# Varying a nanobody against a DUF722 protein

The target was a DUF722 domain-containing protein from Lactobacillales, and the binder was a 113-residue nanobody. All structures were computed, so every binding effect here is a prediction rather than a measurement.

Target: MKKSNFKYIEDLIRKHRYIEQIINKRVNELMAPYREDVDQNIGGSSGGFISNTTEKMALIVSEDLQLKHIKAVDSILTKIIDNLPEEHRKIIELRYWSKRRNITWAWVSMHSCYSERACYKIRDKVVMDIYDQMIEKGLIVQF

Starting binder: DVQLVESGGGLVQPGGSLRLSCAASESIFLFFTWAWYRQGPGEQRELVAVITPWGSTKYADSVKGRFTISRDNAKNMVYLLMSNLRPEDTAVYYCNRVGGSPWGQGTQVTVSS

The predicted pose of the binder on its target:
């Protein structure tokens, strides 16, 4: 696994607990041009007629490739993290979802029942499991 | 409300280097492929470099080996390190997510002796 892929998956884990907020924000962004859009004239003046704007907006949201991607990633993270033993999930919570800044693995070890080395092994396993699922589903493309 | 602020442009001599920065106020920055584009006078905006969320990169042939795109997902920043600059690199440089709008003001890069 490339170092950049590992860091990307760590970033995904950090964002995971906010995923519903992220999805809602994206939906609102996709809908905002149509709700506030004075450019109805641009769409109409270009010869295309959007005769059912609400239905078109719903289709745009449902077909949005970024929302589909975000939801697929969230499904993988939910499956893997929710199926962790409680003690292992605690390690993920301490490292990635603490309000404290600059959390180290030494700090995580001190606040858990695991050595620092065991914490690294737990992290590496979680990251690898996520990576393998993302590769299988085509959500990361190797060059 | 996506806001894109490009900076780091300037006047340099041929063979010089510049590092462009792009600050993006984008709620789902992490999930996009980001790109640098450039536009010369009277020309269409052209793609220069792209970077995926997981760090894979591609470059226009005219800049391969001279330019390096990078990103910082924690800071919502995209960078373009330009080395061995040539007069034909003179343009306004823009960042955006691939397929995105609106555009920022861009940053002017001028390469002249």
């Amino acid at each position: 696994m490339k170092k950049s892929n590992f860091k990307y998956i760590e970033d995904l884990i950090r964002k995971h607990r906010y995923i519903e907020q992220i999805i809602n924000k994206r939906v609102n962004e996709l809908m905002a041009p149509y709700r506030e859009d004075v450019d109805q004239n641009i769409g109409g003046s270009s010869g295309g007629f959007i005769s059912n704007t609400t239905e078109k907006m719903a289709l745009i949201v449902s077909e949005d490739l970024q929302l589909k991607h975000i939801k697929a990633v969230d499904s993988i993270l939910t499956k893997i993290i929710d199926n962790l033993p409680e003690e292992h999930r605690k390690i993920i919570e301490l490292r990635y979802w603490s309000k404290r800044r600059n959390i180290t693995w030494a700090w995580v070890s001190m606040h858990s029942c695991y050595s620092e080395r065991a914490c690294y092994k737990i992290r590496d396993k979680v990251v690898m499991d996520i990576y393998d699922q993302m590769i299988e589903k085509g959500l990361i493309v190797q060059f | 409300d996506v806001q894109l602020v490009e900076s780091g442009g300037g006047l340099v001599q041929p063979g010089g280097s510049l590092r462009l920065s792009c600050a993006a106020s984008e709620s789902i920055f992490l999930f996009f492929t980001w790109a640098w584009y450039r536009q010369g006078p009277g020309e269409q905006r052209e793609l220069v470099a792209v970077i995926t969320p997981w760090g894979s990169t591609k470059y226009a042939d005219s800049v391969k080996g001279r330019f390096t795109i990078s990103r910082d997902n924690a800071k919502n920043m995209v960078y373009l390190l330009m080395s061995n600059l040539r007069p034909e690199d003179t343009a306004v440089y823009y960042c955006n997510r691939v397929g995105g709008s609106p555009w920022g003001q861009g940053t002017q890069v001028t390469v002249s002796s």

Numbering runs sequentially along each chain, without an antibody scheme. The binder's CDR1 lay against target helices, with I28, L30, F31 and F32 making the packing contacts alongside S27. In CDR2, P53 and W54 met target Y8, and W54, S56 and K58 reached the target's C-terminal tail. Framework N73 hydrogen-bonded to target D11. Binder E26 and R97 sat near like charges, target E29 and R26 respectively.

Each variant was built on the reference, the best design up to that point, and compared with it.

## 1. L30→I, F31→R

In CDR1, L30 had packed against target Y8, D11, L12 and K15, and F31 against target L12 and I70. Interaction was predicted to be strongly disfavoured, and the reference stayed. No reliable pose emerged. Arginine plausibly suited the hydrophobic patch poorly, though isoleucine's different branching may also have mattered.

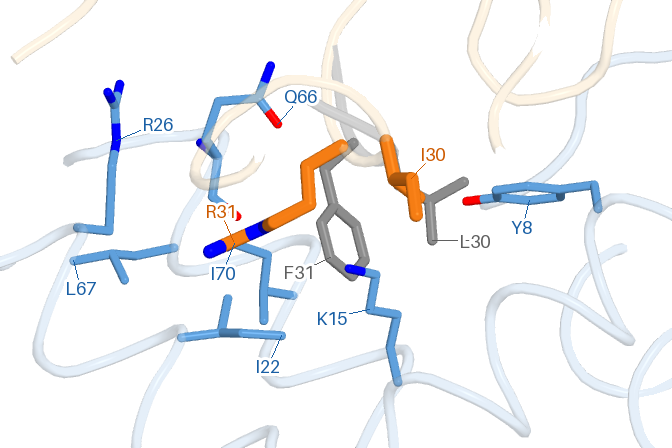
F31→R and L30→I laid onto the reference pose near target Y8, K15 and I70, with old side chains gray, new ones orange and target residues blue. In every panel, a dashed line is a polar contact in that particular model; the description keeps to bonds found in a majority of the models.

## 2. F32→Y, P53→R

F32 in CDR1 had rested on target Q66, and P53 in CDR2 on target Y8. The variant was predicted to underperform the reference by far and was dropped. Its placement was uncertain. Replacing a compact, rigid proline with a long cation may have disturbed CDR2, but the added hydroxyl could not be cleared of blame.

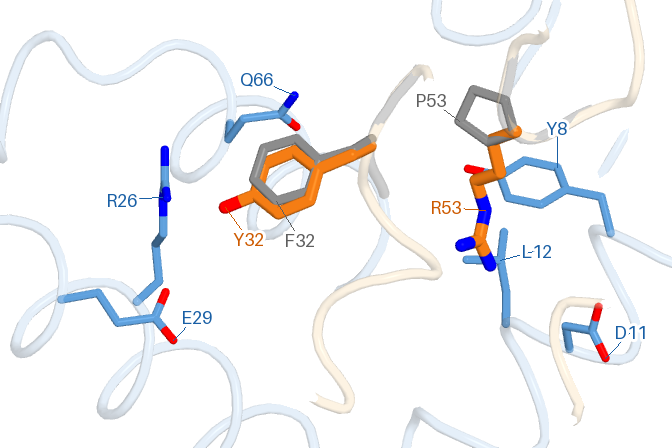
P53→R and F32→Y laid onto the reference pose, near target Y8 and Q66.

## 3. T52→A

T52 in CDR2 had made no consistent target contact. Predicted affinity improved, and this variant became the reference. A52 now packed against target F143. Trimming the branched, polar threonine to a methyl group probably let that aromatic ring settle against the loop.

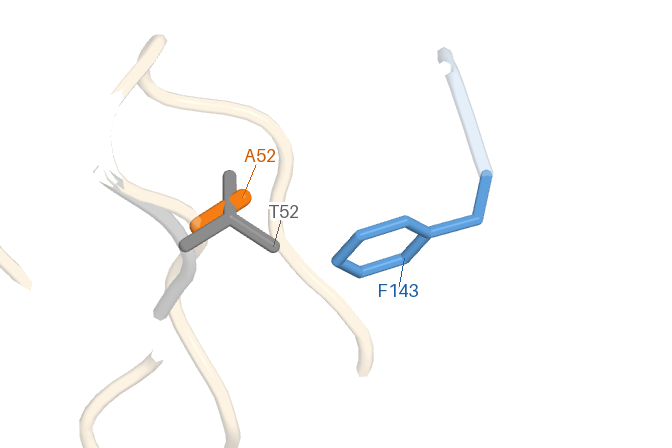
T52→A beside target F143.

## 4. F31→I, W54→Y, S56→K

F31 had touched target L12, I19 and I70. W54 had packed on target Y8, I140 and V141, with backbone hydrogen bonds involving S4 and V141. S56 had hydrogen-bonded to target Q142 and touched F143.

Against the reference, this variant likely lost heavily on binding, and it was discarded. No dependable pose was found. Shrinking two large aromatics together may have removed too much packing, with the lysine's share unknown.

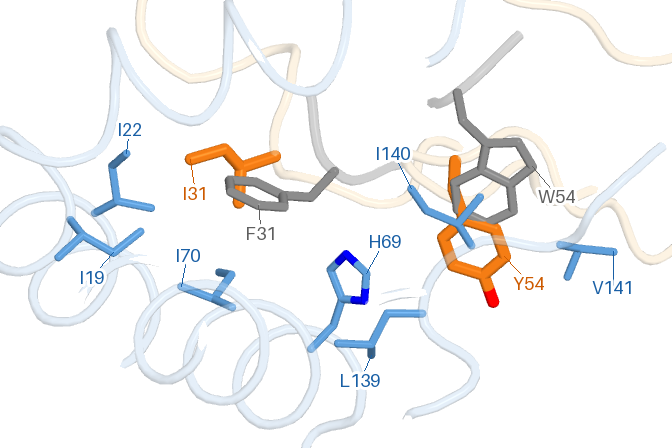
W54→Y and F31→I with target I19, I70, I140 and V141.

## 5. F32→N, G55→R

F32 had leaned on target Q66, while G55 in CDR2 had only grazed target S4. The complex was predicted to form much less readily, so neither change was kept. The binder had no convincing placement. Asparagine offers little nonpolar surface, and glycine may have allowed a turn that arginine strained.

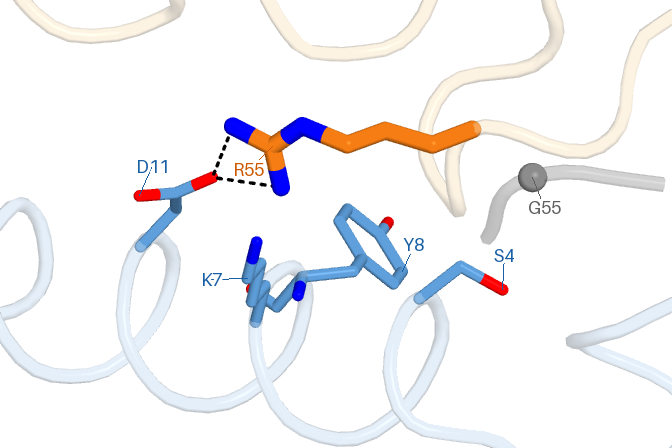
G55→R near target S4, K7, Y8 and D11.

## 6. I28→M, P53→M, W54→H

I28 had packed against target I22, R26 and I70. P53 and W54 had shared target Y8, with W54 also holding the tail. The modelled interface was likely far worse, and the reference stood. The pose was unresolved. Flexible methionines and a smaller, more polar ring may together have loosened both loops.

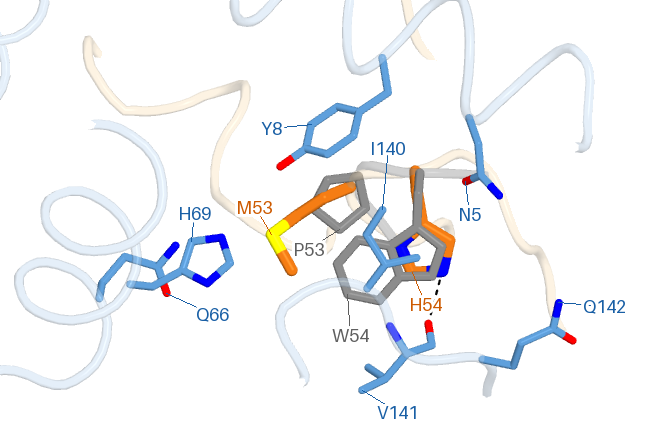
W54→H and P53→M near target N5, Y8, I140 and V141.

## 7. I28→L, S56→D, R97→K

I28 had lain on target I22, R26 and I70, and S56 had met target Q142 and F143. R97 in CDR3 had been close to the like-charged target R26. Interaction was predicted to be strongly favoured, and all three changes entered the reference.

D56 formed a salt bridge with target K2, hydrogen-bonded to the F143 backbone and packed on that residue, while binder K58 lost its F143 contact. L28 kept the same partners, and K97 remained near R26. The new charge pair was the likeliest source of the gain, although it was not tested alone.

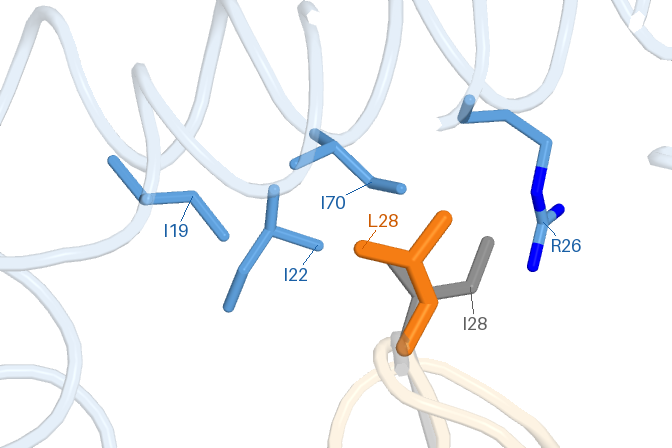
I28→L with target I22, R26 and I70, the old binder laid onto the new pose.

## 8. F32→N, D56→S

F32 had packed on target Q66, and D56 had bridged to target K2. The variant was predicted to fall far short of the reference and was set aside.

N32 hydrogen-bonded to Q66 and S56 still held F143, but the K2 salt bridge vanished. The pose shifted: binder E26 lost a salt bridge to target R26, L28 left target I22, and F31 traded target I19 for I22. The new hydrogen bond apparently could not repay these losses.

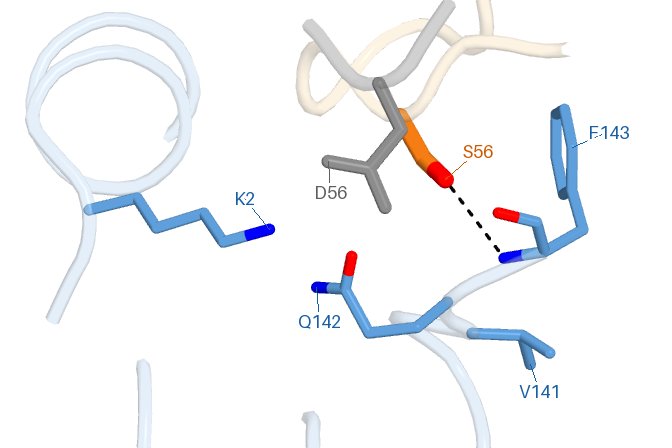
D56→S with target K2, Q142 and F143.

## 9. T33→R

T33 in CDR1 had lacked a stable target contact. Predicted affinity was compromised, and threonine was retained. R33 did reach target F143, so the contacts alone did not explain the decline. A long, charged side chain may have been costly to accommodate there.

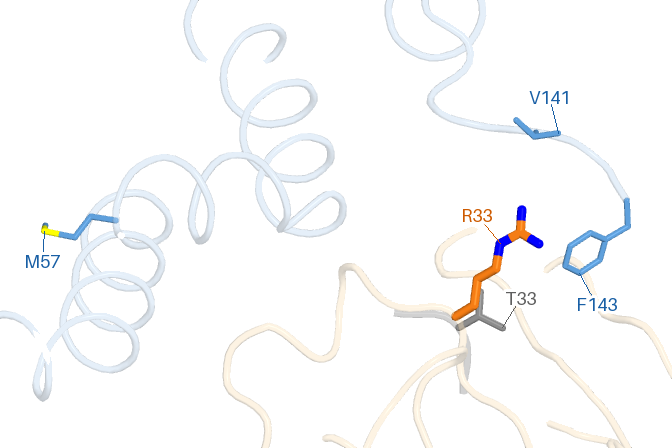
T33→R near target M57, V141 and F143.

## 10. S27→T, L30→I, W54→Y

S27 in CDR1 had brushed target K15, I22 and R26. L30 had packed on target Y8, D11, L12 and K15, and W54 had spanned target Y8 and the tail. The variant likely lost to the reference by a wide margin and was not kept.

The pose moved, I30 no longer reached K15, and T27 only skimmed target I22 and K25. Y54 kept tryptophan's partners, and binder K58 and N73 gained packing on target F143 and D11 respectively. Similar contacts may have concealed a poorer fit of shape.

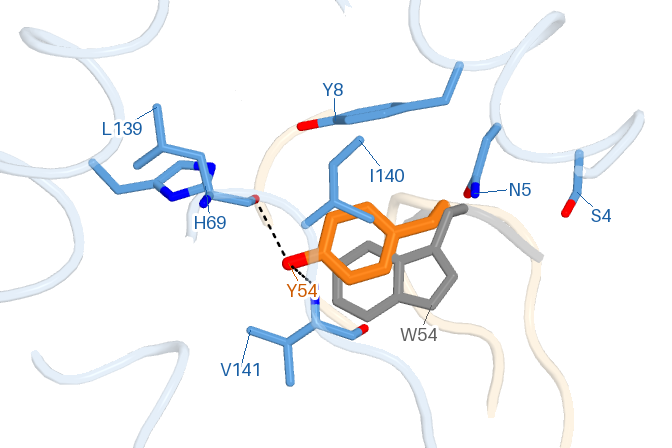
W54→Y with target S4, Y8, I140 and V141.

## 11. T33→W, A52→I, S101→T

A52 had packed on target F143, whereas T33 and CDR3's S101 had no regular partners. The complex was expected to form far less readily, and the reference was unchanged. No trustworthy pose resulted. Added bulk at 33 and 52 probably crowded F143, consistent with the earlier benefit of trimming position 52.

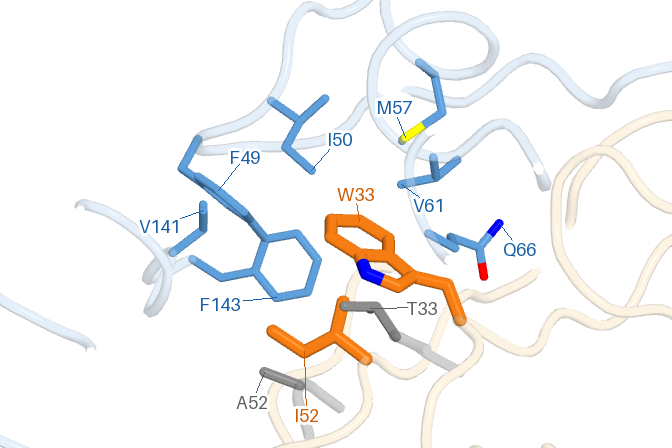
T33→W and A52→I near target M57, V141 and F143.

## 12. Y59→I

Y59 in CDR2 had made no lasting target contact. The modelled interface was likely about equal to that of the reference, which was retained. I59 also stayed out of contact, though W54 picked up target N5. Position 59 seemed to contribute little directly.

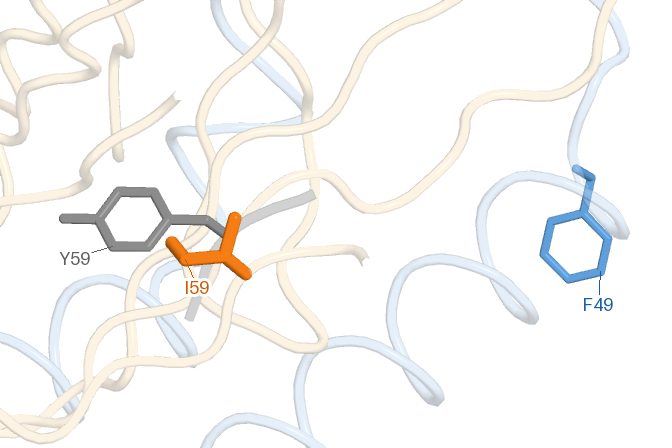
Y59→I with target F49.

## 13. T33→Q, D56→F

T33 had had no steady partner, while D56 had engaged target K2 and F143. Interaction was predicted to be heavily disfavoured, and both changes were dropped. Q33 found no partner either. F56 packed on F143 but made neither the salt bridge nor the backbone hydrogen bond, and A52 lost F143. Aromatic packing seemed a poor substitute for those polar links.

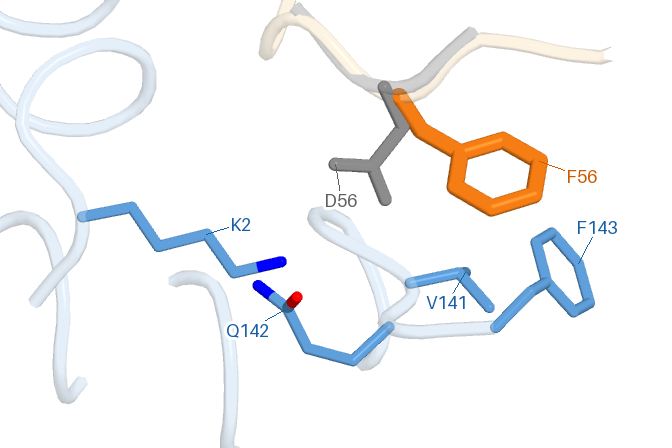
D56→F with target K2, V141 and F143.

## 14. D56→N, S101→G

D56 had paired with target K2 and held F143, and S101 had made no sustained contact. The variant was predicted to underperform the reference and was not carried forward.

N56 kept the F143 backbone hydrogen bond and packed on target Q142 and F143, and binder K58 regained F143, but the salt bridge was gone. Since asparagine is nearly aspartate's shape, this pointed to the charge, although G101, still without a partner, could have altered CDR3.

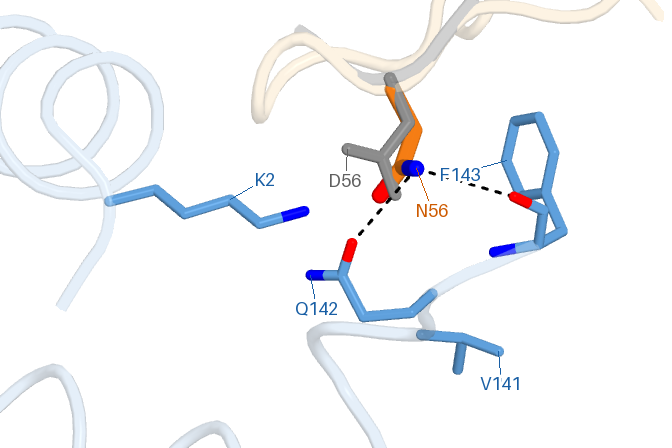
D56→N with target K2, Q142 and F143.

## 15. F31→Y, V98→I

F31 had packed on target L12, I19 and I70, while V98 in CDR3 had no persistent contact. Predicted affinity improved, and the pair joined the reference.

Y31 kept those partners and added target K15 and V73, and F32 gained target I70. I98 remained out of contact. Tyrosine probably filled the patch more fully while preserving the ring, but an indirect effect of I98 remained possible.

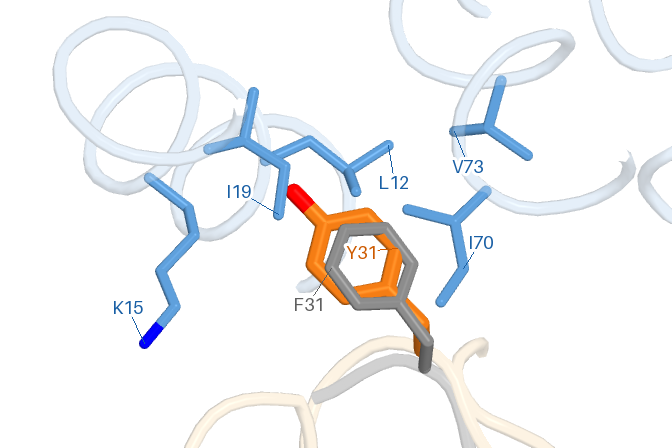
F31→Y among target L12, K15, I19, I70 and V73.

## 16. D56→K, I98→R

D56 had formed the salt bridge to target K2, and I98 had no fixed partner. The variant likely lost on binding, and the reference held. K56 retained only its packing on target F143, A52 lost that contact, and R98 gained none. Reversing the charge near K2 was the most plausible cause.

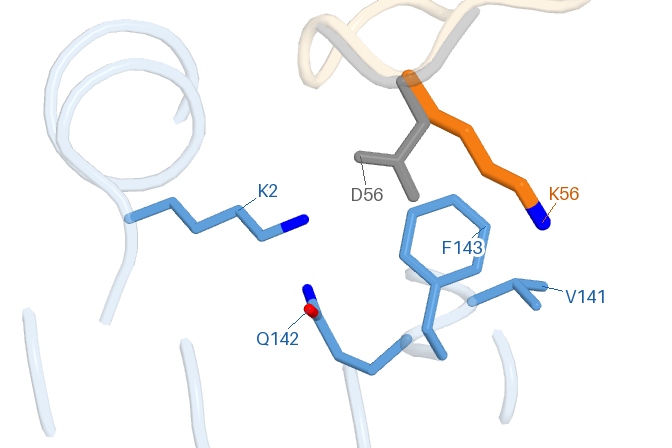
D56→K with target K2, Q142 and F143.

## 17. F32→I, G55→R

F32 had packed on target Q66 and I70, and G55 had lightly touched target S4. The complex was predicted to form much less readily, and the variant was rejected.

I32 made no steady contact, and Y31 lost target V73. R55 packed on S4 and binder K97 gained a salt bridge with target E63, but these apparently did not offset weaker CDR1 packing or possible strain at 55.

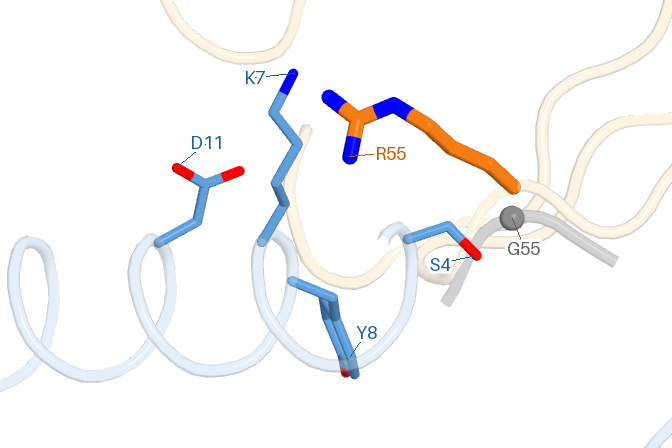
G55→R beside target S4, K7, Y8 and D11.

## The best design and the target's preferences

Variant 15 was the best overall, carrying I28→L, F31→Y, T52→A, S56→D, R97→K and V98→I. It was predicted to bind far better than the start, with a confidently modelled interface.

Final binder: DVQLVESGGGLVQPGGSLRLSCAASESLFLYFTWAWYRQGPGEQRELVAVIAPWGDTKYADSVKGRFTISRDNAKNMVYLLMSNLRPEDTAVYYCNKIGGSPWGQGTQVTVSS

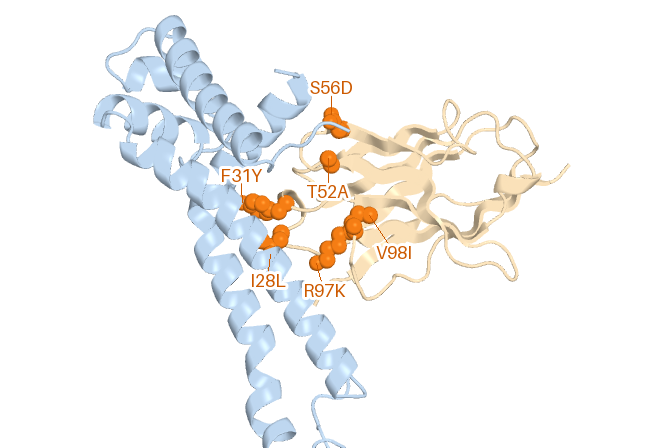
The whole final complex, with the target pale blue, the binder pale orange and side chains that differ from the start as orange spheres.

The predictions favoured a hydrophobic CDR1 against the target's helices: leucines at 28 and 30, and aromatic rings at 31 and 32, with tyrosine at 31 in the best design. Together these covered target Y8, L12, I19, I22, Q66, I70 and V73. At the edge, binder E26 paired with target R26, and N73 with target D11.

In CDR2, they favoured a small alanine at 52 against target F143, proline at 53 and tryptophan at 54 over target Y8 and the tail, glycine at 55, and aspartate at 56 to meet target K2. Position 59 tolerated isoleucine, and CDR3 made little direct contact.

The predictions argued against losing the negative charge at 56, adding bulk at 33 or 52, and giving up the rings at 31, 32 or 54. Even conservative swaps at 30, 32 and 54 appeared only in poorer variants. Most changes were made in groups, so these preferences rest mainly on recurring patterns, with only T52→A, T33→R and Y59→I assessed alone.